# Substitutions in a minibinder against a Schistosoma FAM86 domain protein

The target was the FAM86 N-terminal domain-containing protein from Schistosoma.

Target sequence: MGYGHYTWKCAEALSDFLVKYPEEVRGLRVLELGAGTGLCGITAAILGALHVRFTDKDMTYSDKLHLNAQLNGIRNYDFTPLDWDYPLDWSGGIFDTILASDCLYDKEVYEPFLKTAALQLRVNNNASLLLSFENRSSFTDLSVLFKKYGLKADVLTTPSNSFRNIHLLRVTSIQQ

Starting binder sequence: MRSGHAVFLLALAAFAKSPEQYAAGFRIWREAVEALERVKTREEFEAVKERTAARLTRLYGEEIIEALDEFFESL

In silico complex, binder last:
Amino acid sequence: MGYGHYTWKCAEALSDFLVKYPEEVRGLRVLELGAGTGLCGITAAILGALHVRFTDKDMTYSDKLHLNAQLNGIRNYDFTPLDWDYPLDWSGGIFDTILASDCLYDKEVYEPFLKTAALQLRVNNNASLLLSFENRSSFTDLSVLFKKYGLKADVLTTPSNSFRNIHLLRVTSIQQ
Amino acid sequence: MRSGHAVFLLALAAFAKSPEQYAAGFRIWREAVEALERVKTREEFEAVKERTAARLTRLYGEEIIEALDEFFESL
């Protein structure tokens, strides 16, 4: 039985972390970058987030996300399209916890994504990004990019059998 | 995200009556997924499936079983 080779693990790992530590979202303003189906943000809402803003580049995902949220009884949310190539066009609020799973799927999106995240983290000094990604590229490259955008990353999880290639980081701004 | 895992977790969220029930159901399902990674025989697979169904039925009632069956069929 071949199980465990699927790329879905980033969103599952982040959701698992939220289930274990619901204080990361409970009563807080949550932003999800690259929402997709909305699993992480919907998990945050169920766990008691004050509000969840879902973002993704493609408006075609918004119908599926609205359906998923409605089927799960989530009422305190909205959706805003956000293109990481144009992060300054979006000034959509102040957030305490930012969620991102599988947003580092291609090296060409690394800098647009990190620039977008850094801008959001600078708006609220107490904010942090919970970032899960599959390590398919050099981790050294990512450390250099964190420094370039004034970001600090702390490792949150140890590897498990089902998550051995998935990294989960807490990313914060070191710039004011 | 793979549709089978996401579909099941969204169903789990939809049927949950509290954050605590969602967390408990999520944990039961995670234990099943982790056990499946160690399964080497069909008998072991069926045992994980049956135990997981019993635990989730006790927690969520019969409403979750269709979603759980669809998940196991997607594997």

All structures and outcomes here are computed predictions, not laboratory measurements.

## Round 1: A13Q/W29N

Binder A13, in helix 1, grazed target I42, I46 and N72, while W29, in helix 2, rested against target E12. With A13Q/W29N, predicted binding was much weaker, and the starting design was retained.

The variant could not be placed reliably on the target. Glutamine may have crowded a tight space, or asparagine may have been too small to replace the tryptophan ring.

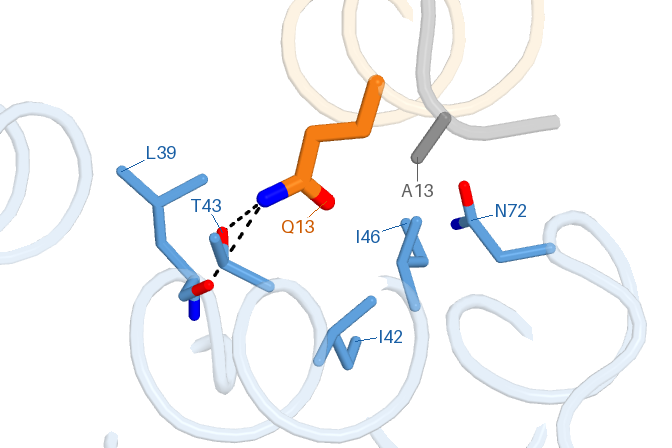
Binder A13Q near target L39, I42, T43, I46 and N72, with the old side chain gray, the new one orange and target residues blue. Each close-up shows one of several predicted models, with close polar atoms joined by dashes; the discussion ignores those that don't recur across predictions.

## Round 2: Y22R/F26S

In binder helix 2, Y22 contacted target V19, T43 and I46 and hydrogen-bonded to T43, while F26 covered target S15, D16 and V19. Y22R/F26S was computed to be strongly unfavorable and was dropped.

No dependable binding arrangement emerged. The two rings probably shielded the nonpolar surface around target V19, a job poorly suited to charged arginine and small, polar serine.

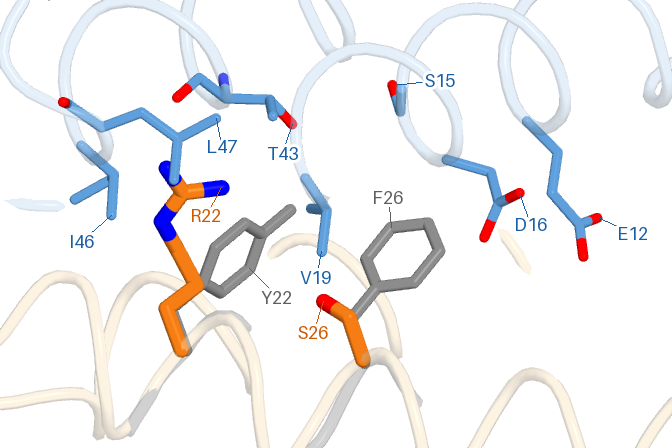
Binder Y22R/F26S, overlaid on the earlier pose, near target S15, D16, V19, T43 and I46.

## Round 3: A6T

A6, in binder helix 1, only brushed target T37. Predicted binding was stronger with A6T, and this variant became the best design so far.

Threonine settled against target T37 and L39, and the binder shifted its position. The modestly larger, branched side chain likely filled space that alanine had left empty.

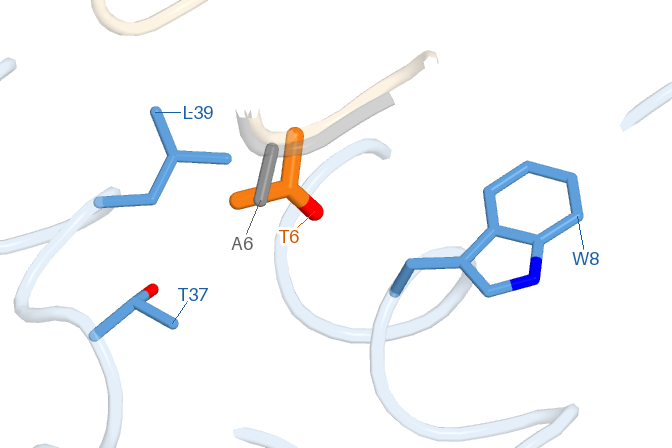
Binder A6T beside target W8, T37 and L39.

## Round 4: T6F/E37T

T6F/E37T replaced the binder threonine lying against target T37 and L39, along with a helix 2 glutamate touching target S162. Predicted binding fell sharply, so T6 and E37 stayed.

F6 kept the threonine's partners and also reached target W8 and N68, while T37 of the binder hydrogen-bonded to target N161. However, binder L9, L10 and A14 lost their packing against target E12, L39 and N72, respectively. The bulky ring may have gained local contacts by levering the rest of helix 1 away, although its effect was not isolated.

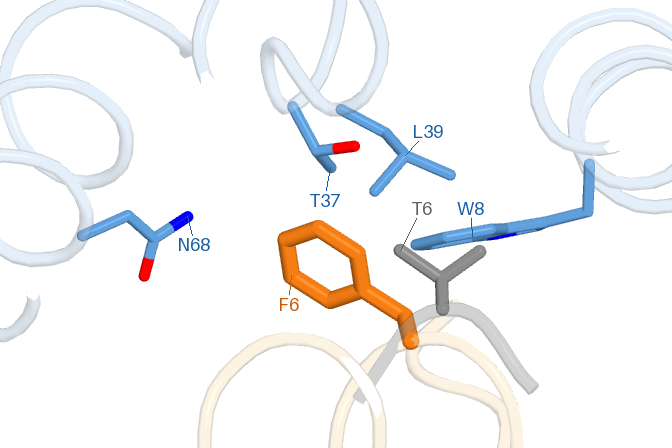
Binder T6F among target W8, T37, L39 and N68.

## Round 5: L10G/E37H

Binder L10, in helix 1, lay against target L39, and binder E37 against target S162. L10G/E37H gave far weaker predicted binding and was set aside.

The modelled complex was too uncertain for contacts to be assigned. Glycine removes a hydrophobic side chain and tends to loosen helices, which offers one explanation, but histidine may also have contributed.

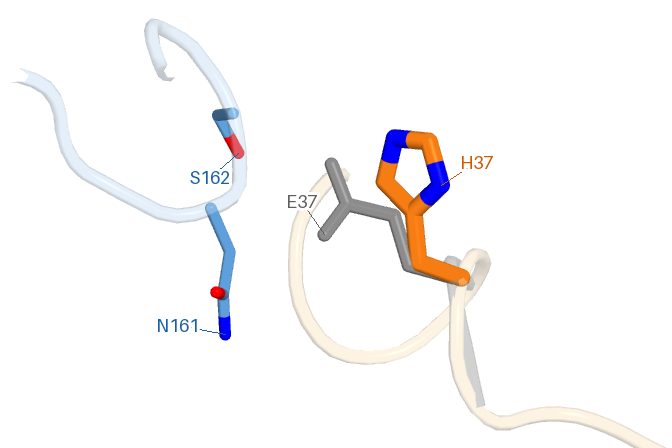
Binder E37H, overlaid on the earlier pose, near target N161 and S162.

## Round 6: S3F

S3, in the binder's N-terminal loop, touched target W8. S3F was computed to be unfavorable and was not kept.

Phenylalanine found no consistent partner, and binder L9 lost contact with target E12. A nearby tryptophan does not guarantee aromatic stacking, and this position may suit a small, polar residue better.

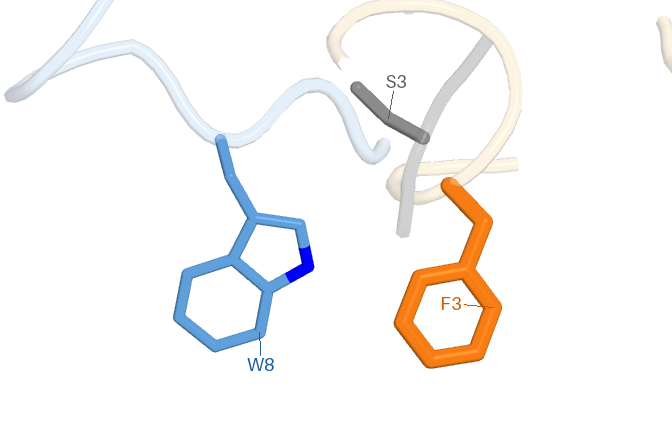
Binder S3F near target W8.

## Round 7: L10Q/Y22N

L10Q/Y22N altered both the binder leucine facing target L39 and the tyrosine spanning target V19, T43 and I46. Predicted binding was much weaker than for the best design so far, which remained unchanged.

The binder had no well-defined placement. Polar amides were probably poor replacements against these largely hydrophobic patches, though the two effects could not be separated.

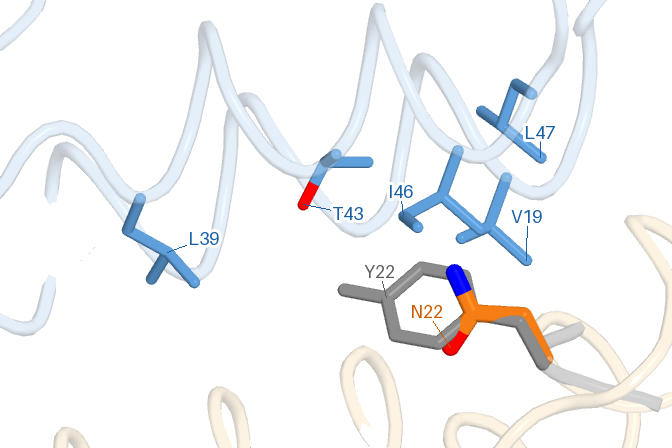
Binder Y22N, overlaid on the earlier pose, near target V19, L39, T43, I46 and L47.

## Round 8: P19Y/V33Q

In binder helix 2, P19 met target L47, whereas V33 had no regular partner. The pair P19Y/V33Q was computed to be highly unfavorable and was discarded.

Y19 contacted target I46 and L47, Q33 reached target W8, and binder M1 met target Y61. Meanwhile, binder A14 lost its packing against target N72. The larger residues may have disturbed the seating of helix 1, but the contacts do not readily explain so large a decline.

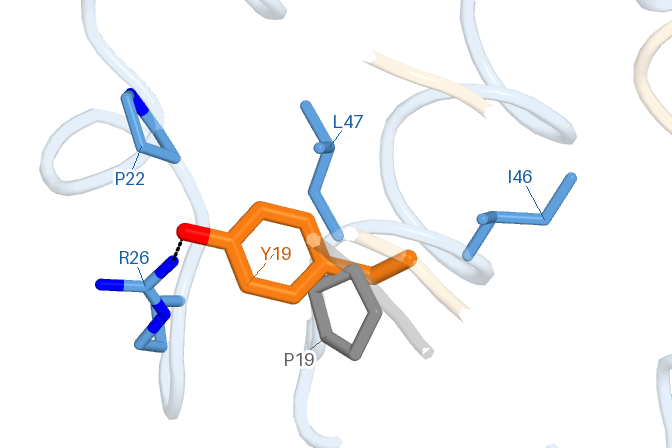
Binder P19Y near target P22, R26, I46 and L47.

## Round 9: F26N/E34S

Binder F26 sat over target S15, D16 and V19, and E34, farther along helix 2, skimmed target S162. F26N/E34S weakened predicted binding greatly, and neither substitution was retained.

No trustworthy complex was obtained. Loss of the F26 ring seems the likelier cause, given the marginal contact of E34, but this remains an inference.

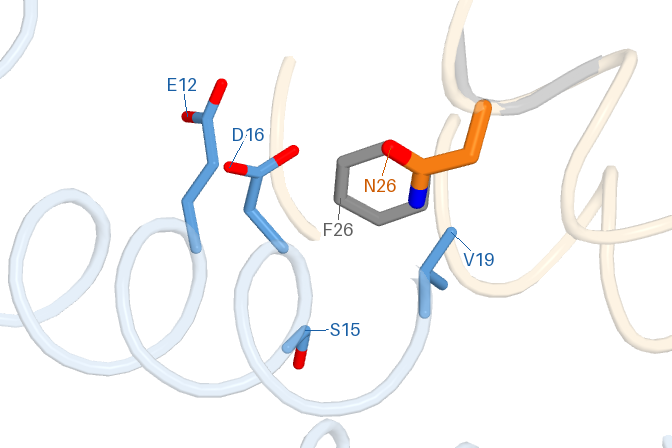
Binder F26N, overlaid on the earlier pose, near target E12, S15, D16 and V19.

## Round 10: R30D

R30, in binder helix 2, formed a salt bridge with target E12, hydrogen-bonded to S162 and leaned on F163. Reversing its charge with R30D made predicted binding much weaker, so arginine stayed.

Aspartate hydrogen-bonded to target S160 but sat near the like charge of target D16. Elsewhere, binder S3 and T6 gained hydrogen bonds to target E12, binder E37 gained a salt bridge to target R164, and binder P19 left target L47. The gains apparently could not offset placing a negative charge against an acidic patch.

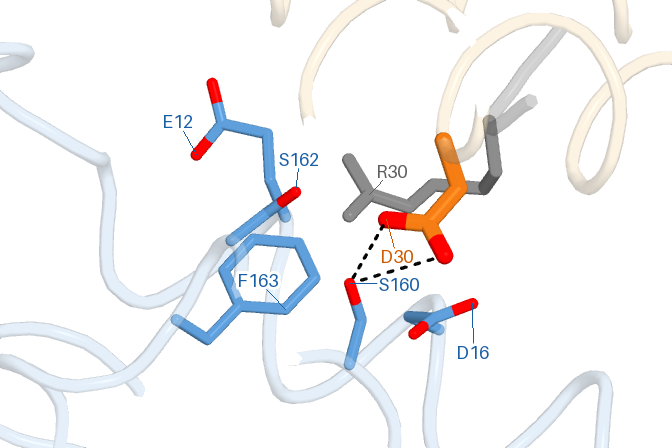
Binder R30D among target E12, D16, S160, S162 and F163.

## Round 11: E34D

E34D shortened the binder glutamate that lightly touched target S162. Predicted binding was essentially unchanged, and the best design so far still carried only A6T.

Aspartate hydrogen-bonded to target S160 and S162. Such bonds may bring little net benefit when they merely replace bonds to water.

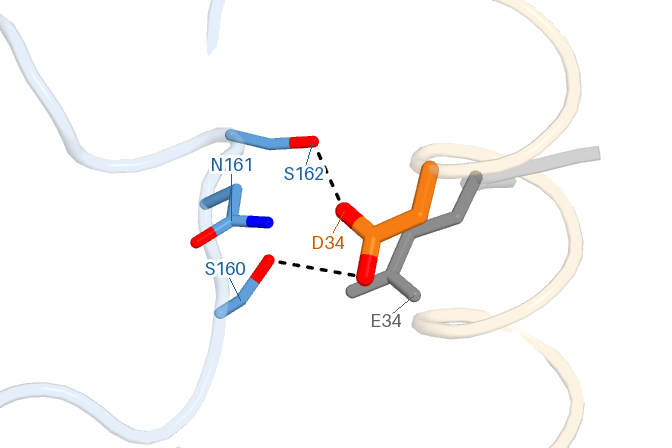
Binder E34D beside target S160, N161 and S162.

## Round 12: S3L/L9I

Binder S3 contacted target W8, and L9, in helix 1, rested on target E12 and L39. With S3L/L9I, predicted binding was weaker, and the pair was dropped.

I9 kept both partners, but L3 made no lasting contact. This echoed S3F and suggested that large hydrophobic residues fit position 3 poorly, although isoleucine's lower helix propensity may also have mattered.

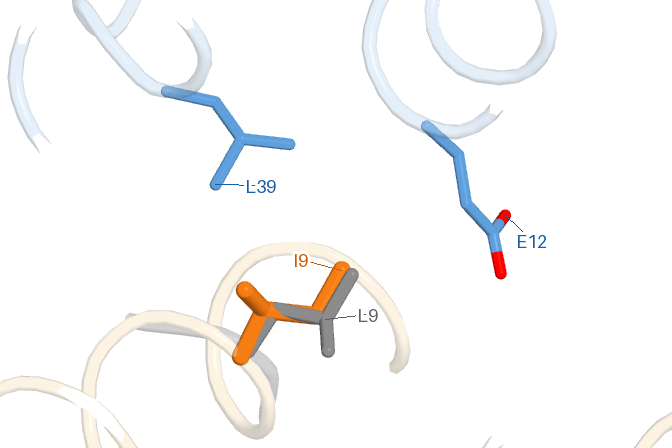
Binder L9I beside target E12 and L39.

## Round 13: L10S

L10S changed only the binder leucine at position 10, which adjoined target L39. It was computed to be strongly unfavorable, and leucine was retained.

This substitution alone left the binder without a reliable docking position. Together with the glycine and glutamine variants, it suggested that hydrophobic contact here anchors helix 1.

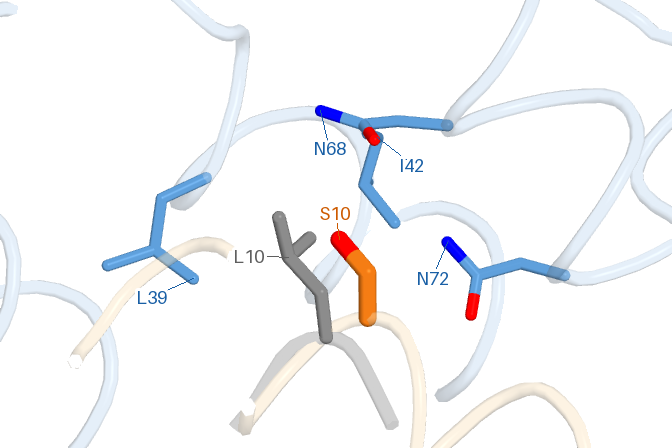
Binder L10S near target L39, I42, N68 and N72.

## Round 14: L9N/F26Y

Binder L9 touched target E12 and L39, while F26 lay across target S15, D16 and V19. Much weaker predicted binding followed L9N/F26Y, which was not carried forward.

The binding geometry was unresolved. Asparagine may have removed hydrophobic cover from target L39, or the added hydroxyl may have fitted poorly at position 26.

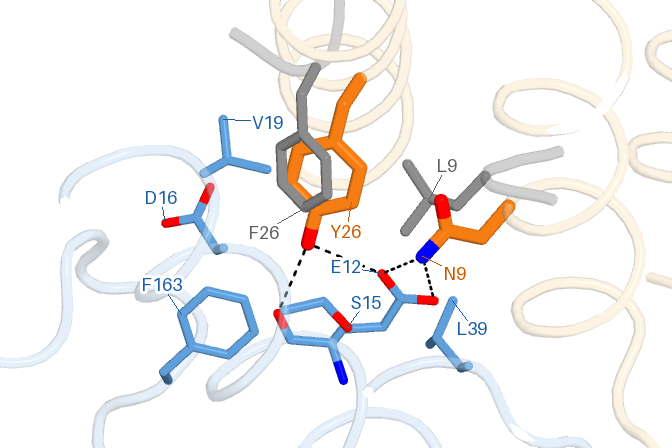
Binder L9N/F26Y near target E12, S15, D16, V19, L39 and F163.

## Round 15: R2E/E34D

In the best design so far, binder loop residue R2 had no persistent target contact, and E34 only grazed target S162. R2E/E34D was computed to be favorable, and both substitutions were kept.

E2 contacted target T37, and D34 again hydrogen-bonded to target S160 and S162. Binder S3 gained hydrogen bonds to target Y6 and E12, and binder H5 settled against target Y6. Because E34D alone had been neutral, R2E probably drove the gain by repositioning the N-terminus, though it may have needed D34.

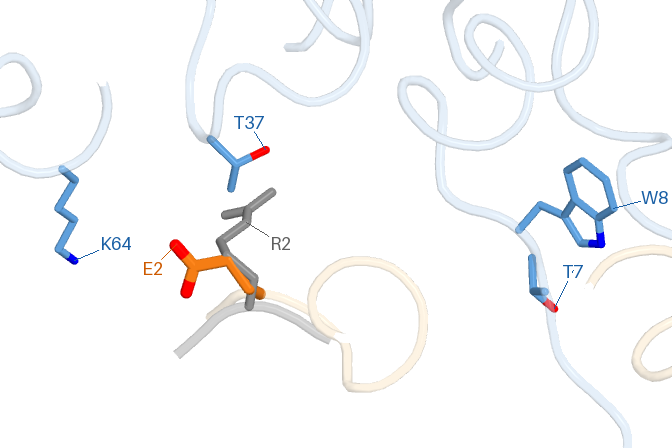
Binder R2E near target T7, W8, T37 and K64.

## What the target wants from a binder

The best design overall carried R2E/A6T/E34D. Its interface was modelled with confidence, and its predicted binding was much stronger than that of the starting design.

Final binder sequence: MESGHTVFLLALAAFAKSPEQYAAGFRIWREAVDALERVKTREEFEAVKERTAARLTRLYGEEIIEALDEFFESL

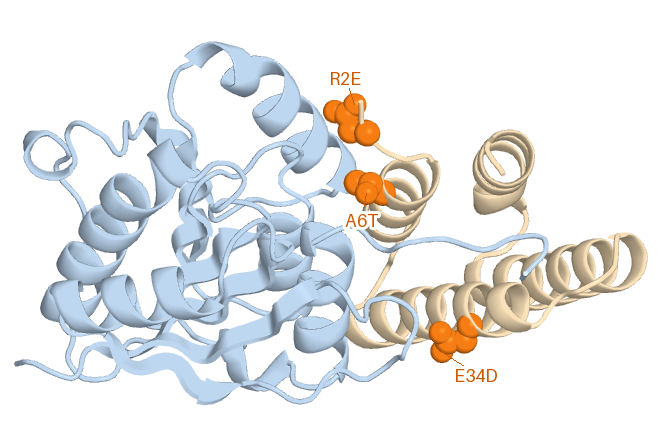
The final complex, with the target pale blue, the binder pale orange and the R2E/A6T/E34D side chains as orange spheres.

On binder helix 1, the predictions favor leucines at positions 9 and 10 against target L39, with the clearest evidence for L10, and A14 seated against target N72. Position 6 suits a modestly sized threonine, which hydrogen-bonded to target E12 in the final complex.

On helix 2, they favor aromatic Y22 and F26 around target V19, and W29 against target W8 and E12, although these were changed only in paired substitutions. Position 30 suits a positive side chain: arginine paired with target E12 initially and D16 finally. At the edges, the favored combination is glutamate at binder position 2, a small polar residue at 3 and aspartate at 34.

The predictions disfavor small or polar replacements for the hydrophobic anchors, negative charge at binder position 30, and bulky hydrophobic residues at 3 and probably 6. They also caution against gaining new contacts at the expense of those that hold helix 1 in place.